How does a protein grip a surface crowded with charge? The site considered here, on a putative dioxygenase ferredoxin subunit from Gammaproteobacteria, mixes acidic side chains and arginines with nonpolar residues. Water already solvates the charged groups well, so a binder must compensate for any water it displaces.

Target sequence: MTSSDWTAVARVGEIPDQQCLRCDIDDEPIAVYNLRGEYFAIEDRCSHDDGELADGWVENGCAVCPRHGARFDIRTGRVTAPPAYEDIHSFPLRVVGDVIEVYDDRD

Starting nanobody: QVQLQESGGGLVQAGGSLRLSCTTSGFTKSYGALSWFRQAPGEEREFVGAIRLRDGSTDYADSVKGRFTISRDNAKNTFYLQMNSLKTEDTAVYYCAKSRNSRRVRDEEFVSYWGQGTQVTVSS

Predicted complex (target, then binder):
Amino acid sequence: MTSSDWTAVARVGEIPDQQCLRCDIDDEPIAVYNLRGEYFAIEDRCSHDDGELADGWVENGCAVCPRHGARFDIRTGRVTAPPAYEDIHSFPLRVVGDVIEVYDDRD
Amino acid sequence: QVQLQESGGGLVQAGGSLRLSCTTSGFTKSYGALSWFRQAPGEEREFVGAIRLRDGSTDYADSVKGRFTISRDNAKNTFYLQMNSLKTEDTAVYYCAKSRNSRRVRDEEFVSYWGQGTQVTVSS
Repeated sequence: MTSSDWTAVARVGEIPDQQCLRCDIDDEPIAVYNLRGEYFAIEDRCSHDDGELADGWVENGCAVCPRHGARFDIRTGRVTAPPAYEDIHSFPLRVVGDVIEVYDDRD
Repeated sequence: QVQLQESGGGLVQAGGSLRLSCTTSGFTKSYGALSWFRQAPGEEREFVGAIRLRDGSTDYADSVKGRFTISRDNAKNTFYLQMNSLKTEDTAVYYCAKSRNSRRVRDEEFVSYWGQGTQVTVSS
């Protein structure tokens, strides 16, 4: 059952630019990225083979899966390069004070 | 739904040993940590130690380092706190917990789930 409330997952400053933090929301493994001081939360999953995106790197605002090079737009979760062809979930995120919060908006 | 349940508490003489267990259910994959906290009468709850679920690395409070060891048995969905060389100041209710942020295992703000606690009493 998904949360009906915002969940604190990290603090501002904990995540270096162009990097991510692995954490959980309702036991969903997610990655929270810092892109030039803005934060975004997506599934930590390559839709091609269920590999962990957090093992890869960031290029041009995309998470790059190190296994086969699939790419996902970090802001939206949209797939942008093969061999993946399905989007992954992007979670609402906000910053309250110095705390990064994520909302599990899945049904 | 995630559930955590402690067992193994009791009365033990100073210098003795005790092993606490925490049975977990309702999750199979996590980037978080499983941890132990304790609360002595009239005091705030304090971090004891944690094991990170992704890589098995551990963290311990200075007051227990070298005496307490955390381990887990994935086949039984259970993790343990082995407490050796117990002191009277280890007397507390011990809680297992699940943290959603493995970089902040000591911070209660990031605990998603708590057990109900088990009493450990160390007599002199």

Numbering runs sequentially along each chain and follows no antibody scheme. All structures and effects on binding described here are computed, not measured.

## Step 1: R54H

What happens when R54H replaces an arginine in the binder's CDR2 with a smaller, mostly neutral histidine?

Result: The variant ranks higher and becomes the current lead. Arg54 forms salt bridges with target Glu52 and Asp55 but lies against the like-charged target Arg22. Histidine gives up the bridges and keeps the Arg22 packing, while binder Ser102 gains packing and backbone hydrogen bonds with Arg22. That adjustment in CDR3 may contribute to the gain.

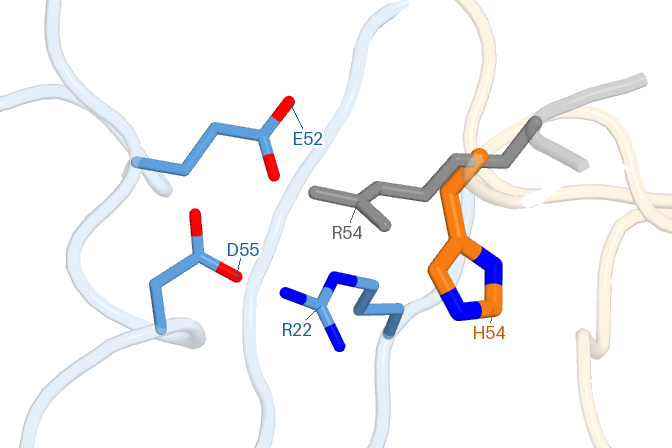
R54H near target Arg22, Glu52 and Asp55, with the old side chain gray, the new one orange and target residues blue. The close-ups each come from a single predicted structure, whose polar contacts are dashed; the discussion ignores those that don't recur across predictions.

## Step 2: K29Q+H54F

How does the lead respond to K29Q+H54F, which removes a CDR1 charge and enlarges the CDR2 ring?

Result: It ranks far lower. In the lead, Lys29 pairs with target Glu52 and His54 rests against target Arg22. The variant cannot be placed reliably on the target, so contacts cannot tell us which mutation is responsible.

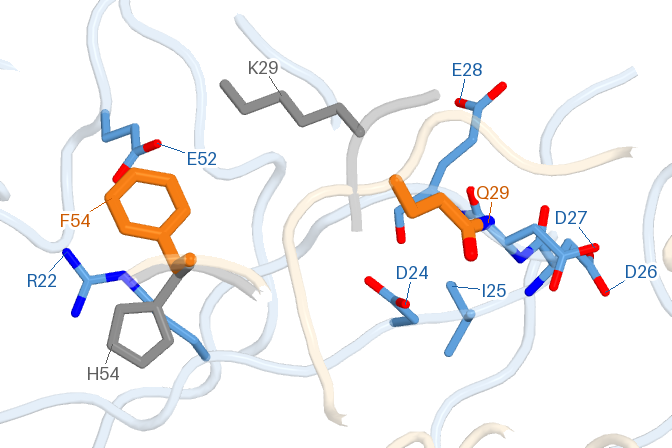
K29Q+H54F overlaid on the lead's pose, near target Arg22, Asp24, Asp27 and Glu52.

## Step 3: R100K+Y113W

R100K+Y113W keeps a positive charge and an aromatic ring in CDR3. How much do their shapes matter?

Result: The pair is predicted to be strongly deleterious. Binder Arg100 lies against target Thr7 and hydrogen-bonds to the backbone at Ala8 and Asp24, while binder Tyr113 bonds to target Asp27. No dependable pose emerges for the variant, suggesting that at least one position needs more than a similar side chain.

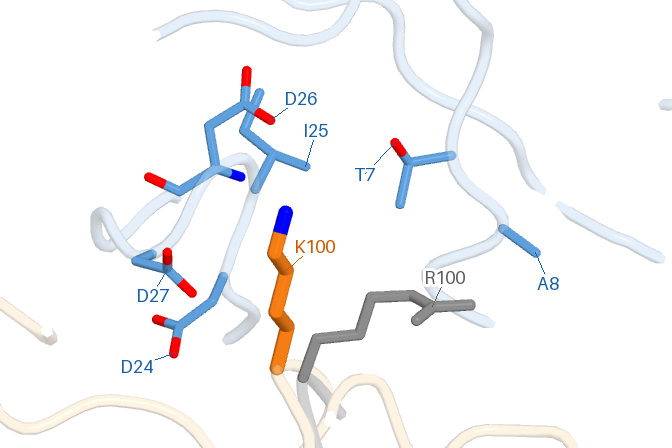
R100K overlaid on the lead's pose, near target Thr7, Ala8 and Asp24.

## Step 4: S30K+Y31K

What does an acidic target make of two more CDR1 lysines, S30K+Y31K?

Result: The change is predicted to be neutral, and the lead stays. Binder Ser30 hydrogen-bonds to target Asp24, and binder Tyr31 nestles among target Arg22, Cys23, Pro29, Asp44 and Glu52. The variant docks differently, with Lys31 pairing with target Glu28 and Lys30 only grazing target Asp27. A similar rank can conceal a different interface.

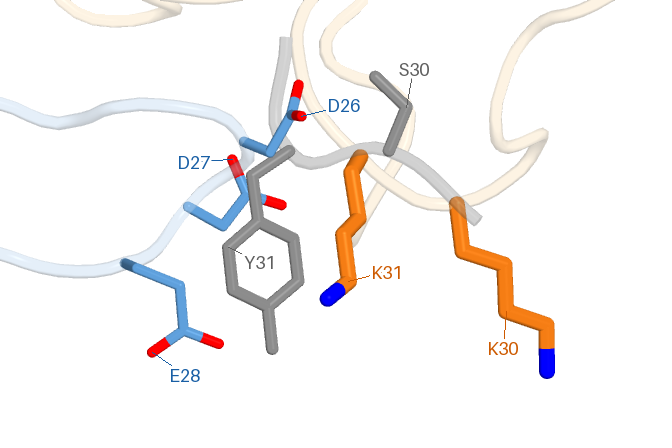
S30K+Y31K near target Asp26, Asp27 and Glu28, with the old binder overlaid on the new pose.

## Step 5: N101V

What follows when N101V exchanges a CDR3 amide for a branched hydrocarbon?

Result: This is a poorer predicted binder. Asn101 hydrogen-bonds to target Glu14 and the Val9 backbone, whereas valine packs against target Val9, Leu21 and Cys23. Binder Lys29 and His54 also lose packing, though Thr28 gains bonds to target Asp27. In this background, the new contacts apparently do not repay the losses.

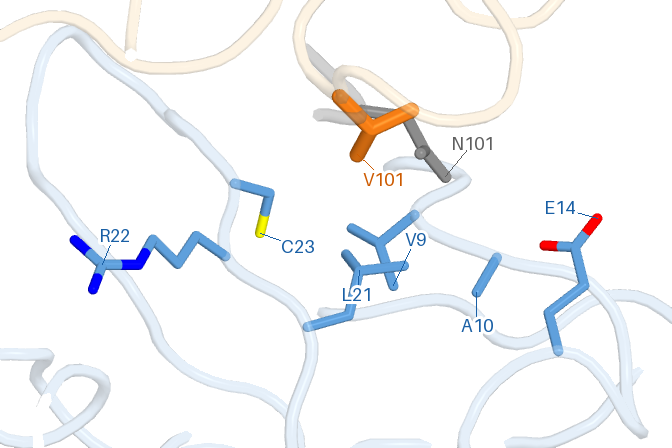
N101V among target Val9, Glu14, Leu21 and Cys23.

## Step 6: H54R+N101L+R104G

H54R+N101L+R104G restores the CDR2 arginine and puts leucine and glycine into CDR3. Where does it rank?

Result: It ranks far below the current lead. The mutations remove Asn101's hydrogen-bonding amide and Arg104's salt bridge to target Glu14. With no credible pose for the variant, this comparison alone cannot assign the blame.

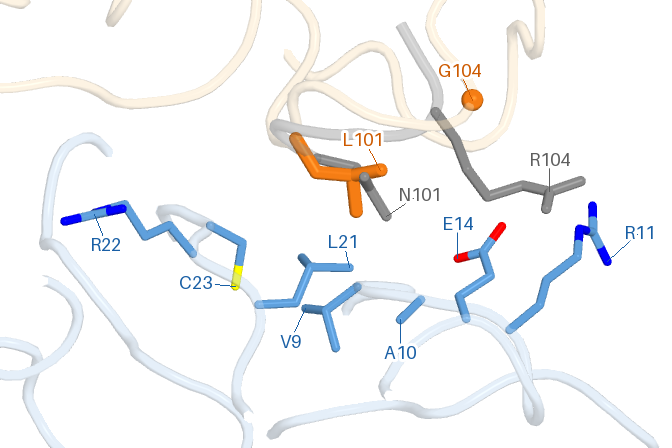
N101L and R104G with target Val9, Arg11, Glu14 and Leu21.

## Step 7: H54R+R104G

And what of H54R+R104G, with Asn101 left in place?

Result: This combination ranks higher and becomes the current lead. Arg54 regains its bridge to target Glu52. Glycine gives up Arg104's bridge to target Glu14, but also removes a positive charge beside target Arg11.

This design differs from the start only by R104G, so that mutation earns credit, perhaps by relieving repulsion or freeing the loop. It differs from step 6 only at position 101, which implicates leucine in that drop.

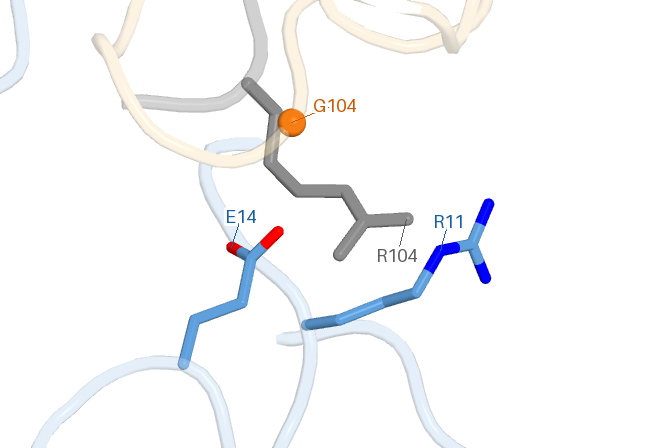
R104G beside target Arg11 and Glu14.

## Step 8: R54D

What does reversing the CDR2 charge with R54D do?

Result: The rank is essentially unchanged, and Arg54 stays. Aspartate makes no lasting contact, giving up both the packing against target Arg22 and the bridge to Glu52. Arginine's attractions and repulsion here may roughly cancel.

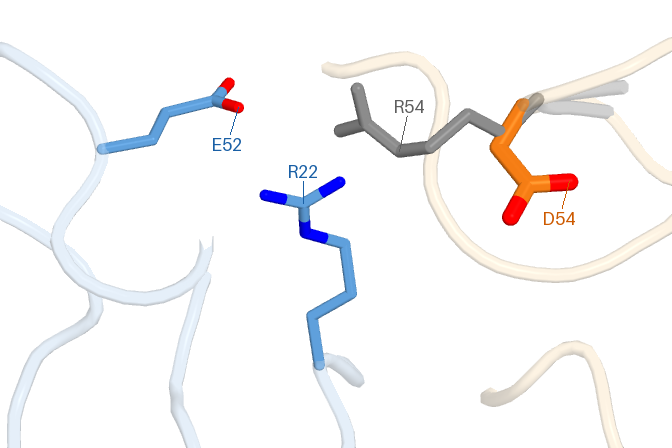
R54D near target Arg22 and Glu52.

## Step 9: R103L

How does CDR3 fare when R103L trades another arginine for leucine?

Result: The mutation is predicted to stabilize the complex and is carried forward. Leucine loses a hydrogen bond to the backbone of target Glu14 but still packs against Glu14 and Leu21. Arginine's useful part may have been its hydrocarbon stem, which leucine mimics without a charge to desolvate.

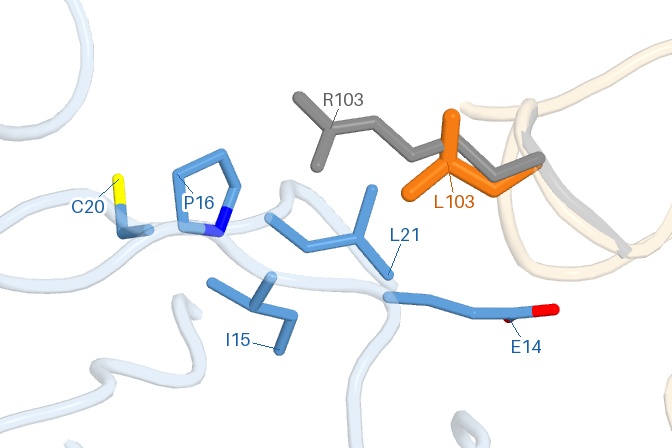
R103L beside target Glu14 and Leu21.

## Step 10: K29V+E109L

K29V+E109L makes a charged position nonpolar in both CDR1 and CDR3. Which way does the balance tip?

Result: The variant is a better predicted binder and takes the lead. Lys29 makes only glancing contact by now, whereas Val29 lies against target Asp24, Asp27 and Pro29 and bonds to Asp27 through its backbone. Leu109 keeps glutamate's packing with target Ala8 and Val99 but loses the bridge to Arg11. Closer CDR1 packing is a plausible cause, although neither mutation is tested alone.

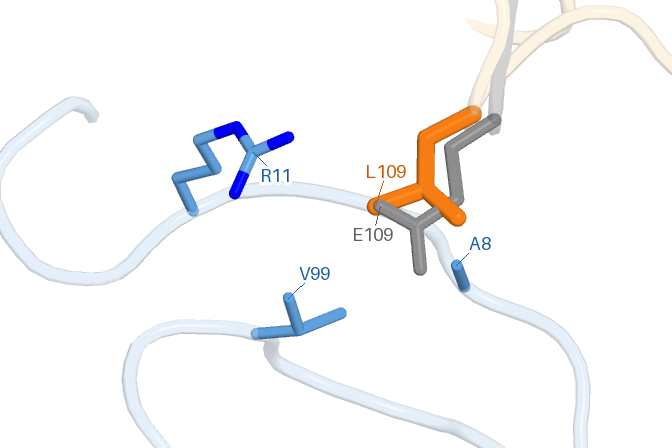
E109L with target Ala8, Arg11 and Val99.

## Step 11: G104N

Does it matter if G104N gives this CDR3 position a polar side chain?

Result: The mutation is predicted to be neutral, so glycine stays. Gly104 has no persistent contact, and asparagine adds a hydrogen bond to target Glu14. That bond may merely replace one with water.

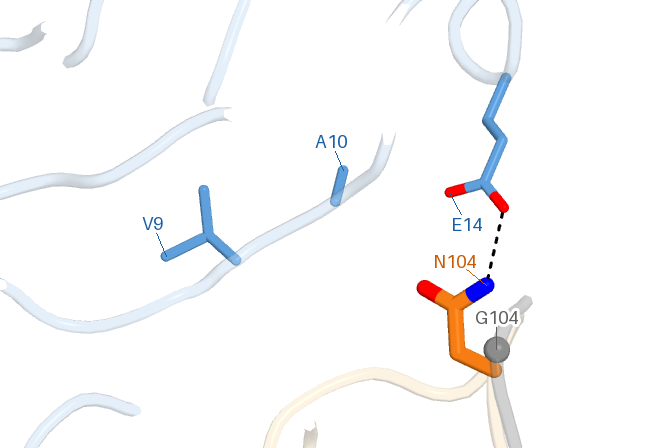
G104N near target Val9, Ala10 and Glu14.

## Step 12: V29N

What about a similarly sized but polar residue in CDR1, V29N?

Result: It ranks about level with the lead and is not kept. Asparagine replaces valine's packing against target Asp24, Asp27 and Pro29 with a hydrogen bond to the Asp27 backbone. Binder Thr28 and Tyr113 rearrange their own bonds, which may compensate.

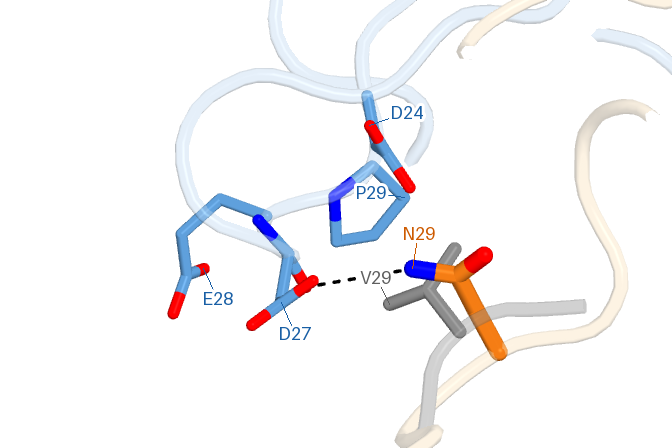
V29N beside target Asp24, Asp27 and Pro29.

## Step 13: L109V+F110E

L109V+F110E shortens one CDR3 side chain and makes its neighbor acidic. What would you expect?

Result: The pair is predicted to destabilize the complex severely. Val109 scarcely reaches target Ala8 and Val99, where leucine packs. Phe110 covers the target strand from Ala8 to Arg11; glutamate covers less and, despite bonding to the Arg11 backbone, brings its charge near target Glu14. Lost packing and repulsion probably both contribute.

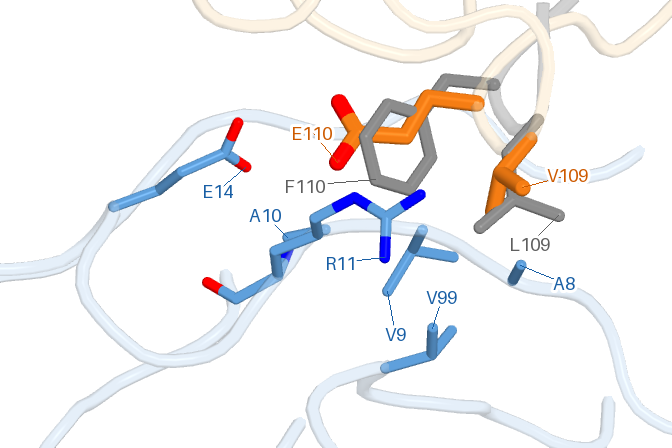
L109V+F110E with target Ala8 to Arg11, Glu14 and Val99.

## Step 14: Y31W+L109K

How do a larger CDR1 ring and a CDR3 lysine, Y31W+L109K, compare with the lead?

Result: They rank lower. Tryptophan keeps much of Tyr31's packing but exchanges the hydrogen bond to target Asp44 for one to the Cys23 backbone. Binder Arg100 also loses its backbone pairing with target Asp24. Lys109 still touches target Ala8 and Val99, now bringing a charge to nonpolar partners. Either mutation could carry the cost.

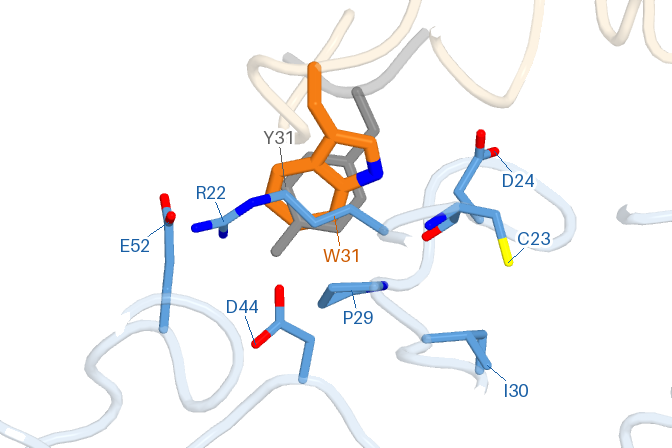
Y31W among target Arg22, Cys23, Pro29, Asp44 and Glu52.

## Step 15: V29I+N101V+L103I

V29I+N101V+L103I places beta-branched side chains at three positions across CDR1 and CDR3. What is their joint effect?

Result: The set is predicted to be beneficial and gives a new lead. Ile29 and Ile103 keep their predecessors' partners, while Val101 trades a bond to the target Val9 backbone for packing against Val9, Leu21 and Cys23. Binder Tyr31 also gains contact with target Asp24.

Unlike in step 5, Asn101 has no bond to target Glu14 to lose, and position 103 is already nonpolar. Valine may suit this setting better, though its share of the gain is not isolated.

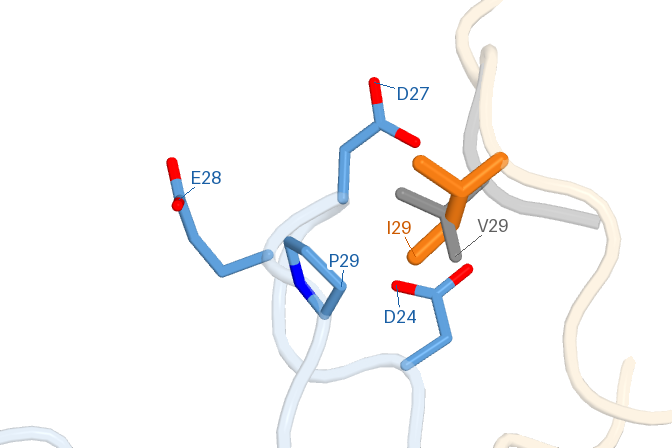
V29I beside target Asp24, Asp27 and Pro29.

## Step 16: F27Y+V101F

What happens when F27Y+V101F adds a hydroxyl in CDR1 and a ring in CDR3?

Result: The variant is a much poorer predicted binder. Binder position 27 only brushes target Asp27 with either ring. Phe101 reaches target Ala10 and Glu14 but leaves Cys23, while binder Ile29 and Tyr31 lose some packing. Together with the leucine result, this suggests limited room at position 101, although F27Y cannot be excluded.

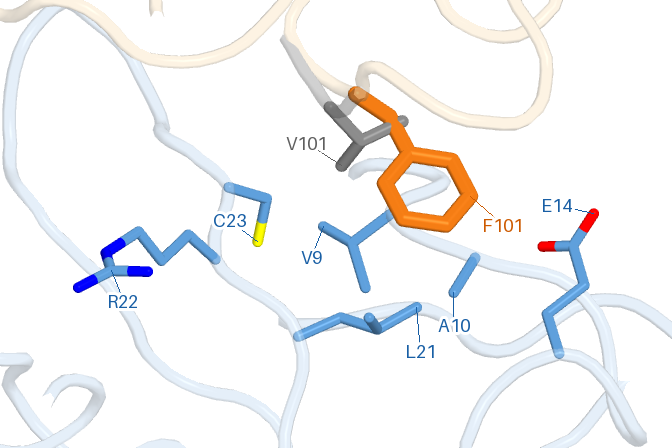
V101F among target Val9, Ala10, Glu14, Leu21 and Cys23.

## Step 17: Y31R+I103R

How does the site receive an arginine in each of CDR1 and CDR3, Y31R+I103R?

Result: The pair ranks far lower, and the lead stands. The binder docks differently: Arg31 leaves tyrosine's seat by target Pro29 and Asp44 to pair with Glu28. Arg103 forms a bridge with target Glu14, where isoleucine simply packs. The new salt bridges apparently cannot replace the former fit.

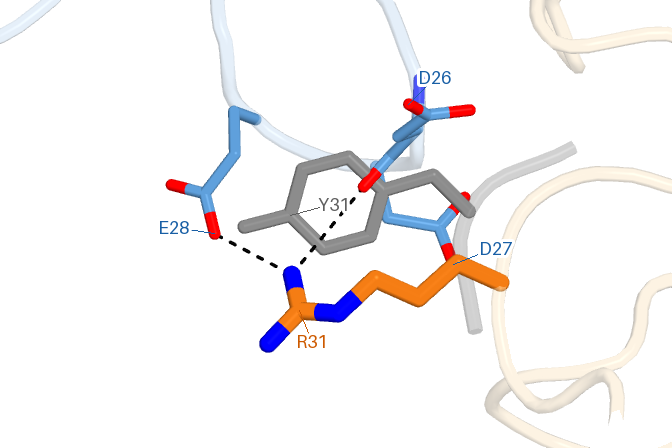
Y31R near target Asp26, Asp27 and Glu28, with the old binder overlaid on the new pose.

## What does this target want?

The best design overall comes from step 15 and carries K29I+N101V+R103I+R104G+E109L relative to the start. It ranks far higher than the start, and its interface is predicted with confidence.

Final sequence: QVQLQESGGGLVQAGGSLRLSCTTSGFTISYGALSWFRQAPGEEREFVGAIRLRDGSTDYADSVKGRFTISRDNAKNTFYLQMNSLKTEDTAVYYCAKSRVSIGVRDELFVSYWGQGTQVTVSS

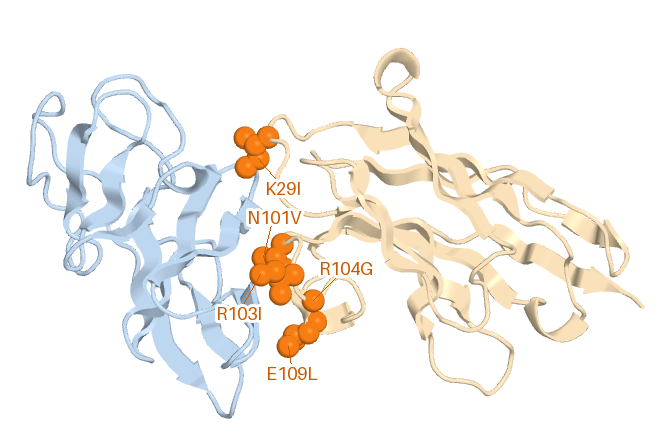
The final complex, with the target pale blue, the binder pale orange and side chains that differ from the start as orange spheres.

The predictions favor nonpolar packing framed by well-placed polar bonds. Binder Tyr31 appears to anchor CDR1, with its ring against target Arg22, Cys23 and Pro29 and a hydrogen bond to Asp44. In CDR3, Arg100 bonds to the target backbone and Phe110 covers target Ala8 to Ala10, though these three positions are only ever changed alongside others. Binder Lys98 and Asp107 supply salt bridges to target Asp24 and Arg11, respectively.

Around these, the favored design has aliphatic residues at binder positions 29, 103 and 109, and a compact residue at 101, where valine's value seems to depend on its neighbors. Position 104 does well with glycine or asparagine, 29 also accepts asparagine, and 54 tolerates either charge.

The predictions argue against bulk at 101, arginine at 103 or 104, an acid at 110 and replacing Tyr31. Even on this highly charged surface, an extra salt bridge does not by itself make a better predicted binder.